The target is a blue (type 1) copper domain-containing protein from Actinomycetota, and the sequence shown may be just one domain of it. The site is formed almost entirely by loops, and the binder is an antibody Fv.

Target: MKRLRLGAAAVAAFALTALPAQGGAAPIKLTGTVGPGFTIKLTIGGKTVKALKPGKYALTIADRSAIHNFHLTGPGVKVDSGVARKGTKTYPITLRKGTYKFVCDPHNTTMKGSFVVR

Starting design: VH: QVQLVQSGAEVKKPGASVKVSCKASGYIFTKYMMNWMRQAPGQGLEWMGWILIGYGVIKYADKFQGRVTFTLDTSISTAYMELSRLRSDDTAVYYCARMGQYDAYSFYWGQGTLVTVSS VL: DVVMTQSPLSLPVTLGQPASISCRSSQSFVDSDDPKMLHWYLQKPGQSPQLLIYKVSNRASGVPDRFSGSGSGTDFTLKISRVEAEDVGVYYCMQGTDETRTFGQGTKLEIK

Predicted complex (target, then binder):
């Protein structure tokens, strides 16, 4: 929501162009978290993601530790919050039919998950 | 089967530097975080920092910032800790400790290296 | 930086009697709904420290149930319901985040 270019000024940044300052619904929000400890999660509306529909989403990643990252890969998507970085950042993504995987790269045996888009 | 074998005891004069080695075996060296601790005679444990080996990310404890350096030789699975401008109160047993992959509280310890700083 | 303060620093105990060790943090550890990252270690004579209790109250594998941990906020306690000879050593609390670790001074437990 707020991590995306928002407000009246955001109208000029809308990627599909020509959409004037319309009051529009925000993209569907996904939340990815790494930490505290050795945890990684992906949620929508506070619930664990198992399956999603194709479409545009706003992925907000909260990276709570410099020893972790949140790395999402799948059809048309490669997002990496980066090791040695902390903080929260929002990534616009477009999900297509297929399987997506997310992982903390340094801890990839336990800090991982997946979901399908159908 | 995780083993951490540290270099032998050292005697140093004030103002010198010491470099302690920690050779790892029994696991993939670059997949794990290495911590360094020390314990002065009759004193408690003191954390000096860590290195996330495969990524080269380092954190030094504030007390040691500017005097301690962590380095690696991944070709021989060895981590190093160098402490400069030694003082007598740097006399301690120095430990490397590999952190568990799944938590921040499990450690596999080296045998320790006694560093004595005396004039 | 956080300072972890243990009490007592020396703890002579009669065999079979209970023991209690206090650990206090200089700052409250309320962070964003996360579990407390406080752990207890025992360093037996001549050995490296061994994990005893993790995340305040969970016993590590192989730790007898006479050991228990509790606490929250700034105040944490390790209890031994009945001290045995094998419990001799130095007990440390440690607060560890993903990025930092701070040990208490240690509590030396001895049989009197």
């Amino acid at each position: 929501m707020k991590r995306l270019r928002l407000g009246a000024a955001a109208v000029a940044a809308f990627a599909l162009t020509a959409l004037p300052a319309q009051g529009g619904a925000a993209p569907i929000k996904l939340t990815g978290t790494v930490g505290p400890g050795f945890t990684i999660k992906l949620t929508i509306g506070g619930k664990t993601v198992k399956a999603l529909k194709p479409g545009k989403y706003a992925l907000t990643i909260a990276d709570r530790s410099a020893i972790h990252n949140f790395h999402l890969t799948g059809p048309g998507v490669k997002v990496d919050s980066g090791v040695a970085r902390k903080g929260t950042k929002t990534y616009p993504i477009t999900l297509r039919k297929g399987t997506y995987k997310f992982v903390c790269d340094p801890h990839n045996t336990t800090m991982k998950g997946s979901f399908v888009v159908r | 089967q995780v083993q951490l074998v540290q270099s032998g005891a050292e005697v140093k004069k004030p103002g010198a530097s010491v470099k302690v080695s920690c050779k790892a075996s029994g696991y993939i060296f670059t997949k794990y975080m290495m911590n360094w601790m020390r314990q002065a005679p009759g004193q408690g444990l003191e954390w000096m920092g860590w290195i996330l080996i495969g990524y080269g990310v380092i954190k030094y404890a504030d007390k040691f910032q500017g005097r301690v350096t962590f380095t690696l030789d991944t070709s021989i699975s060895t981590a190093y800790m160098e402490l400069s401008r030694l003082r007598s109160d740097d006399t301690a047993v120095y430990y490397c400790a590999r952190m568990g992959q799944y938590d921040a509280y499990s450690f596999y310890w080296g045998q320790g290296t006694l560093v004595t700083v005396s004039s | 930086d956080v300072v972890m303060t243990q009490s007592p620093l020396s703890l002579p105990v009669t065999l079979g009697q209970p023991a209690s060790i206090s650990c206090r943090s200089s700052q409250s550890f309320v962070d964003s709904d996360d579990p407390k990252m406080l752990h207890w270690y025992l360093q037996k004579p001549g050995q490296s420290p061994q994990l005893l209790i993790y995340k305040v109250s969970n016993r590590a594998s192989g730790v007898p149930d006479r050991f228990s941990g509790s606490g929250s906020g700034t105040d944490f306690t390790l209890k031994i319901s009945r001290v045995e000879a094998e419990d001799v050593g130095v007990y440390y609390c440690m607060q560890g985040t993903d990025e930092t670790r701070t040990f208490g001074q240690g509590t030396k437990l001895e049989i009197k």

The site includes target G35–T39, K41, S65–H68, V83, A84, K86 and D105–M111. Antibody residues are always marked VH or VL and are numbered sequentially along each chain; unmarked residues belong to the target. All structures and outcomes here come from computation, not measurement.

## Trial 1: CDR-H3 and CDR-L1

VH Q101→E + VH D103→N + VL D34→G rearranges charge. VH Q101 grazes F38, P106, H107 and T109, VH D103 grazes F38, and VL D34 has no stable contact.

The variant scores level with the start, which remains the running best. VH E101 packs against T109 and VH Y105 against F38, while VH Y102 leaves T110, so gains and losses may cancel.

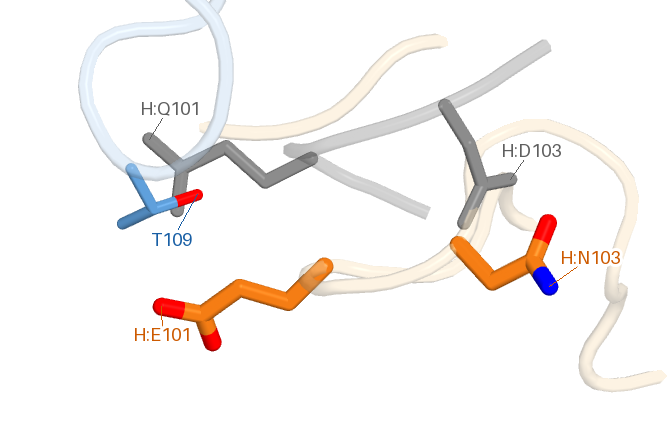
VH Q101→E + VH D103→N near target T109, with old side chains gray, new ones orange and target residues blue. In every panel, a dashed line is a polar contact in that particular model; some don't hold up in repeat predictions, and the text doesn't count them.

## Trial 2: CDR-H1 and CDR-H2

VH M33→Y + VH L52→V alters two side chains resting on I67; the leucine also meets P106.

The predicted loss is large, with no reliable placement on the target. A rigid ring and a shorter branched side chain may fit I67 poorly, though their effects cannot be separated.

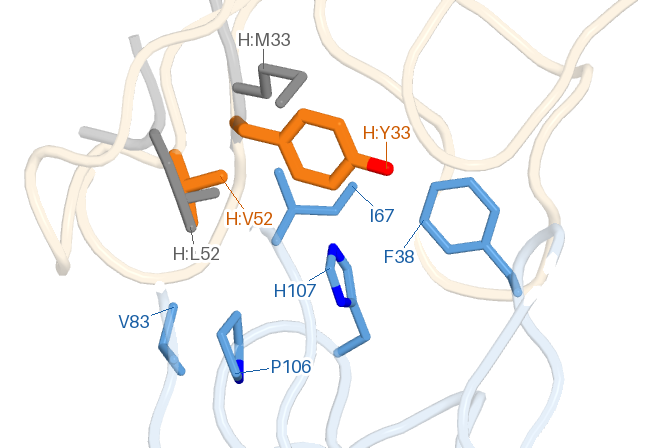
VH M33→Y + VH L52→V with target F38, I67, V83, P106 and H107.

## Trial 3: CDR-L1 and CDR-L3

VL S32→G + VL D33→N + VL M37→L + VL T97→D changes four residues that lack lasting target contacts.

The set is predicted to improve binding and becomes the running best. VL N33 brushes P36, and the unchanged VL D98 gains a hydrogen bond to H68. The benefit may be indirect, through loop shape.

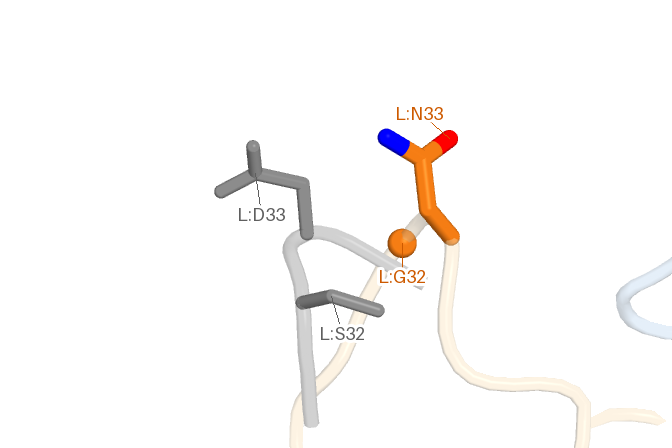
VL D33→N + VL S32→G in close-up.

## Trial 4: Hydrophobic residues in CDR-H3

VH Q101→F + VH D103→L replaces two polar residues that lightly touch F38, the glutamine also reaching P106, H107 and T109.

The variant scores far below the running best, and its position on the target is uncertain. Proximity to a phenylalanine apparently does not make these positions a hydrophobic pocket.

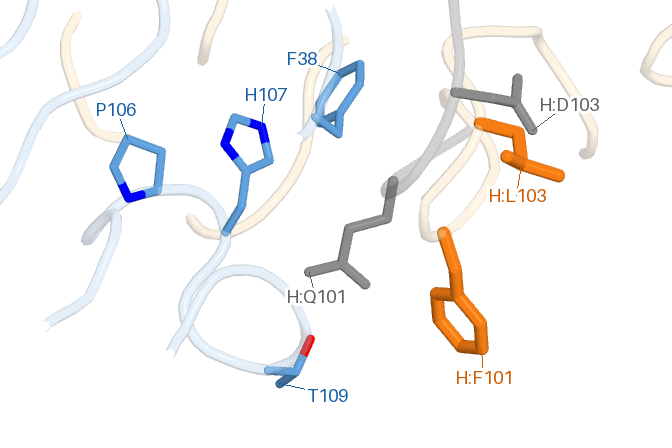
VH Q101→F + VH D103→L with target F38, P106, H107 and T109.

## Trial 5: Three aromatic side chains and a leucine

The replacements are VH M33→L + VH V57→W + VH M99→Y + VL P35→W. The old VH residues meet I67, A84 and, faintly, F38, respectively; the proline has no regular contact.

The combination is computed to be strongly unfavorable and yields no dependable complex. Crowding by the added rings is plausible, but no single replacement can be blamed.

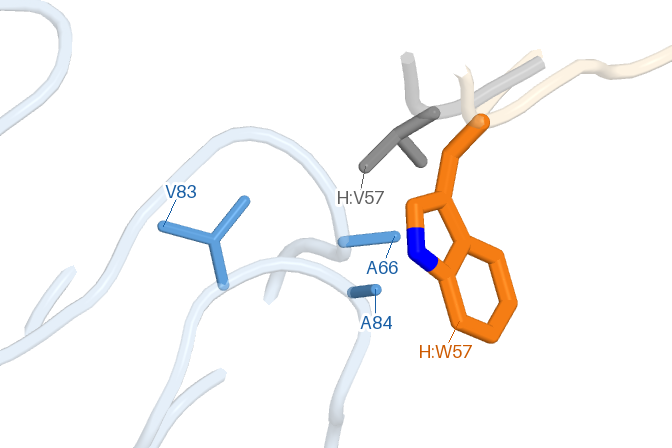
VH V57→W with target A66, V83 and A84.

## Trial 6: Four charged positions

This trial makes VH K31→L + VH D103→K + VL D98→Y + VL E99→L. VH K31 skims P106 and N108, and VH D103 skims F38. VL D98 lies against F38 and I67 and hydrogen-bonds to S65 and H68. VL E99 bonds to the A66 backbone and forms a salt bridge with K86.

A large predicted loss follows, without a clear binding geometry. Removing both CDR-L3 carboxylates probably contributes: leucine can form neither a salt bridge nor a side-chain hydrogen bond.

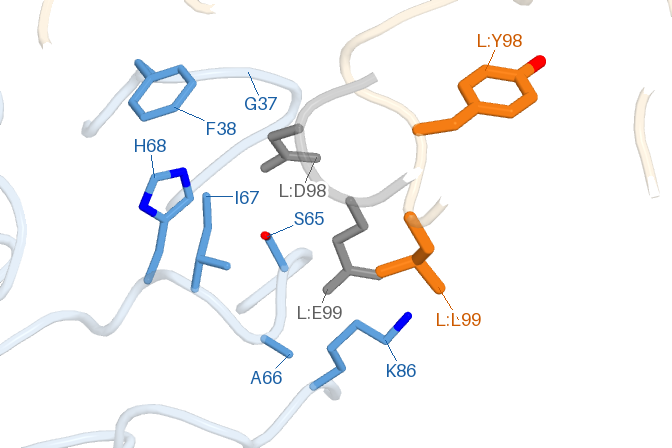
VL D98→Y + VL E99→L with target G37, F38, S65–H68 and K86.

## Trial 7: A glycine and a proline

VH G56→R + VL P35→D adds charges at two positions with no persistent target contact.

The pair scores above the running best and is carried forward. Neither new residue engages the target, but VL D31 now packs against T39, and the VL G32 backbone hydrogen-bonds to K41 and the P36 backbone. Removing proline may let CDR-L1 settle closer, although the arginine could also contribute.

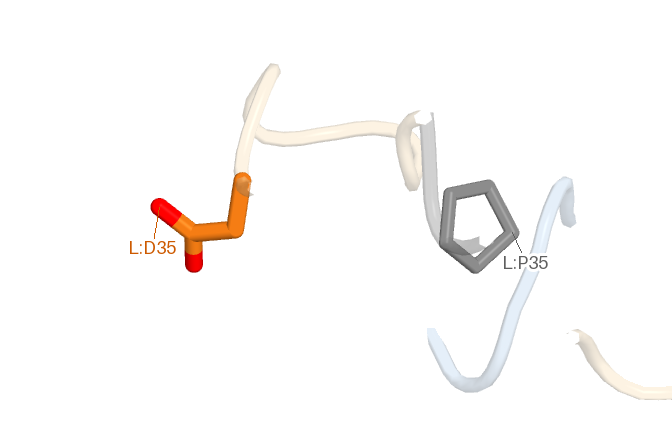
VL P35→D in close-up.

## Trial 8: Three CDR-H3 positions

VH Q101→E + VH D103→N + VH A104→Y changes three residues that only brush F38; the glutamine also skims P106 and H107.

The result is a predicted gain and a new running best. VH Y104 packs against F38, H107 and T110 and hydrogen-bonds to T109, T110 and the H107 backbone. VH E101 adds packing and a backbone hydrogen bond at T109, while VL E99 loses its bond to A66. The first two replacements appeared in trial 1 without a net effect, so tyrosine is the likely contributor, its ring and hydroxyl suiting this aromatic and polar patch.

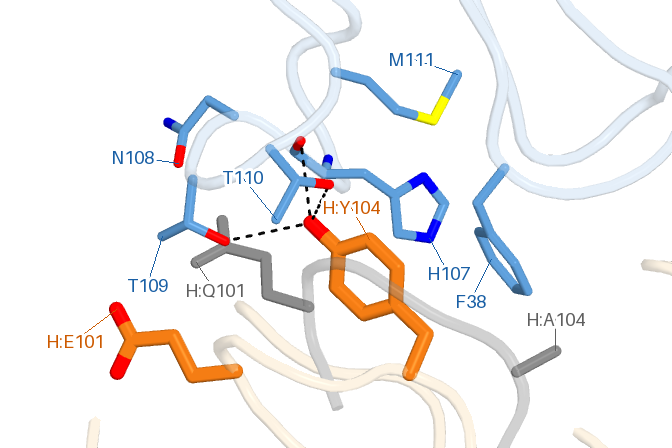
VH A104→Y + VH Q101→E with target F38 and H107–M111.

## Trial 9: CDR-H1 and CDR-L1

VH K31→H + VL G32→Y replaces a lysine grazing P106 and N108 and the glycine bonded to P36 and K41.

The pair is predicted to impair binding severely, and no trustworthy placement emerges. Tyrosine may prevent the close backbone approach that glycine allows, though the histidine is not tested separately.

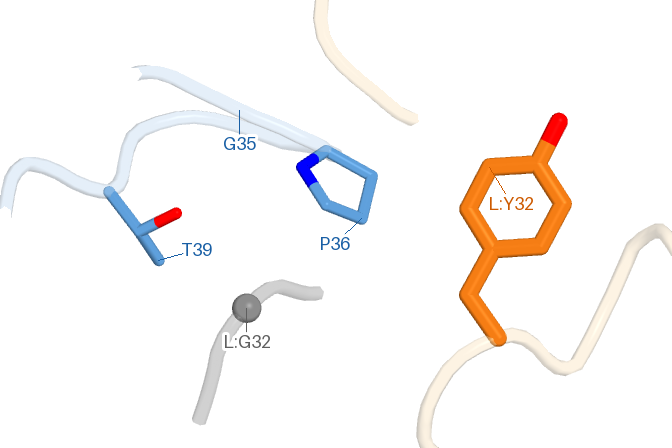
VL G32→Y with target G35, P36 and T39.

## Trial 10: Two shorter side chains

VH V57→A + VL R101→L trims a valine lying against A66 and A84 and an arginine that just reaches F38.

The variant scores below the running best. The antibody shifts, VH A57 keeps only a faint touch on A84, and VL L101 has no stable contact. Extra packing by VL D98 and VL E99 apparently fails to compensate.

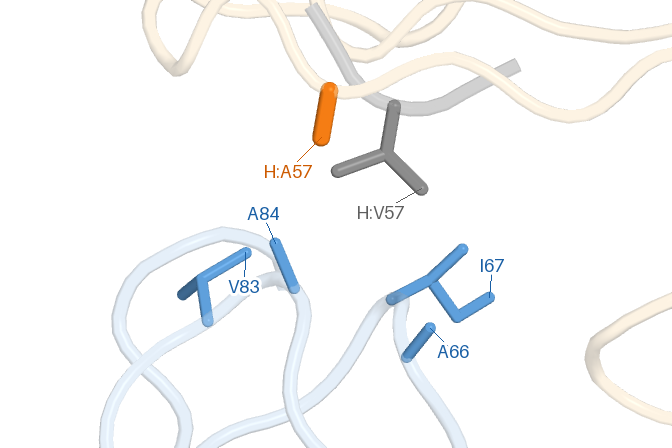
VH V57→A with target A66, I67, V83 and A84.

## Trial 11: Changes across three loops

The replacements are VH E101→S + VL D31→Q + VL G32→S + VL D98→Y. The first two old residues contact T109 and T39, respectively, and the glycine bonds to P36 and K41. VL D98 packs against G37, F38 and I67 and bonds to S65 and the G37 backbone.

The predicted loss is large. In a shifted complex, both new CDR-L1 residues disengage and VH S101 leaves T109. VL Y98 rests on P36 and G37 without aspartate's hydrogen bonds. Losing several polar anchors together is the likely cause.

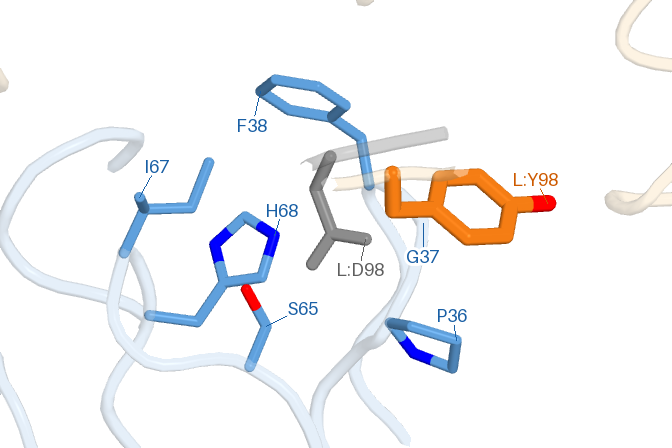
VL D98→Y with target P36–F38, S65, I67 and H68.

## Trial 12: Neighbors in CDR-L1

VL G32→E + VL N33→T replaces the glycine bonded to P36 and K41 and an asparagine brushing T39 and K41.

The change is computed to be unfavorable. VL E32 gains a salt bridge with R64 and VL T33 packs against K41, but the glycine's backbone bonds and the VL D31 contact with T39 disappear. The earlier loop arrangement seems worth more than the new charge pair.

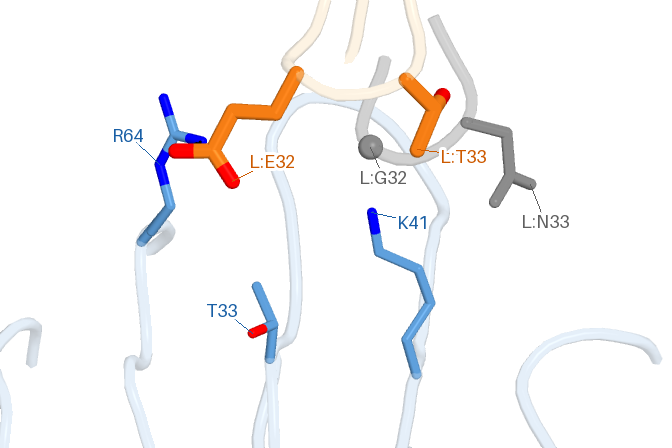
VL G32→E + VL N33→T with target T33, K41 and R64.

## Trial 13: Tyrosines and aspartates

This trial makes VH Y102→T + VH Y104→L + VL D31→L + VL D98→A. Together, the tyrosines cover F38, H107, T109 and T110, and the aspartates meet G37–T39, S65 and I67.

The variant scores far below the running best. VH L104 still packs against F38 and H107, and VL A98 keeps its packing and gains a backbone bond to P36. However, both positions lose their former hydrogen bonds, as does VL G32, suggesting that packing cannot substitute for this polar network.

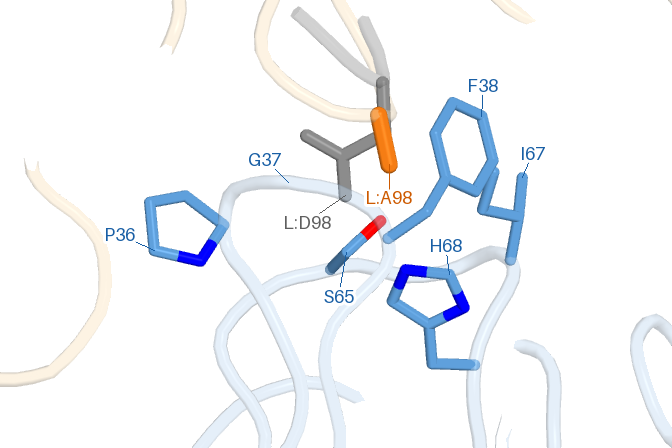
VL D98→A with target P36–F38, S65, I67 and H68.

## Trial 14: Pairs in CDR-H3 and CDR-L1

VH M99→E + VH Y104→P + VL G32→S + VL N33→D changes a methionine on F38, the tyrosine spanning F38, H107, T109 and T110, the backbone-bonded glycine and its lightly engaged neighbor.

The set is predicted to impair binding. VH P104 retains only F38, VH E99 merely grazes F38 and H107, and both VL residues lose contact. Lost hydrogen bonds and a charge beside the F38 ring may each contribute.

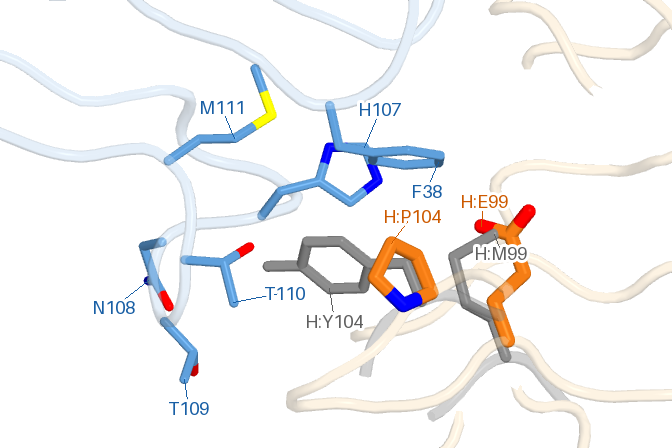
VH Y104→P + VH M99→E with target F38 and H107–M111.

## Trial 15: CDR-H3 and CDR-L3

VH E101→R + VH Y104→M + VL R101→T replaces the glutamate on T109, the same bridging tyrosine and the arginine skimming F38.

The outcome is a predicted loss. VH R101 bonds to the P106 backbone and VH Y102 gains contacts, but VH M104 holds only F38, which loses packing from VH M99 and VH Y105. Methionine probably cannot reproduce tyrosine's combined packing and hydrogen bonding.

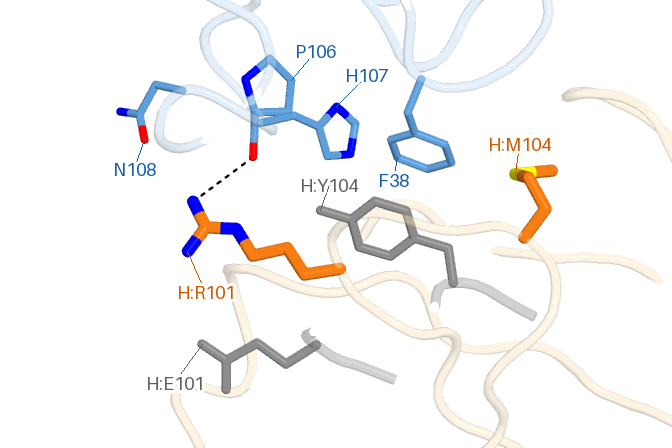
VH Y104→M + VH E101→R with target F38 and P106–N108.

## What the predictions favor

The overall best comes from trial 8, includes the replacements from trials 3 and 7, and scores far above the start, with a confidently modelled interface.

Final design: VH: QVQLVQSGAEVKKPGASVKVSCKASGYIFTKYMMNWMRQAPGQGLEWMGWILIGYRVIKYADKFQGRVTFTLDTSISTAYMELSRLRSDDTAVYYCARMGEYNYYSFYWGQGTLVTVSS VL: DVVMTQSPLSLPVTLGQPASISCRSSQSFVDGNDDKLLHWYLQKPGQSPQLLIYKVSNRASGVPDRFSGSGSGTDFTLKISRVEAEDVGVYYCMQGDDETRTFGQGTKLEIK

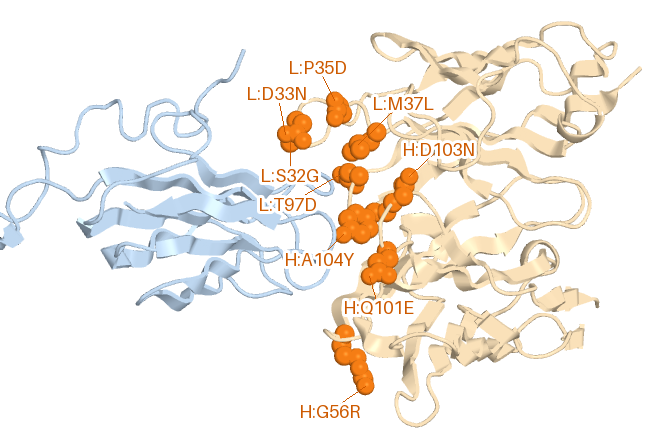
The final complex, with the target pale blue, the binder pale orange and side chains that differ from the start as orange spheres.

The predictions favor hydrophobic side chains around A66, I67, V83, A84 and P106, supplied by VH M33, VH W50, VH L52, VH Y55 and VH V57. They favor tyrosine at VH 104 to link F38 with H107, T109 and T110, supported by VH M99 and VH Y105 on F38 and by VH E101 and VH Y102 on T109. In VL, they favor glycine at 32 for backbone hydrogen bonds, aspartate at 31 against T39, aspartate at 98 for G37 and S65, and glutamate at 99 opposite K86.

Because replacements come in groups, these individual preferences remain inferences. The predictions argue against resizing the hydrophobic patch, making VH 101 and VH 103 both hydrophobic, restoring a side chain at VL 32, or trading the hydrogen bonds of VH Y104 and VL D98 for packing alone.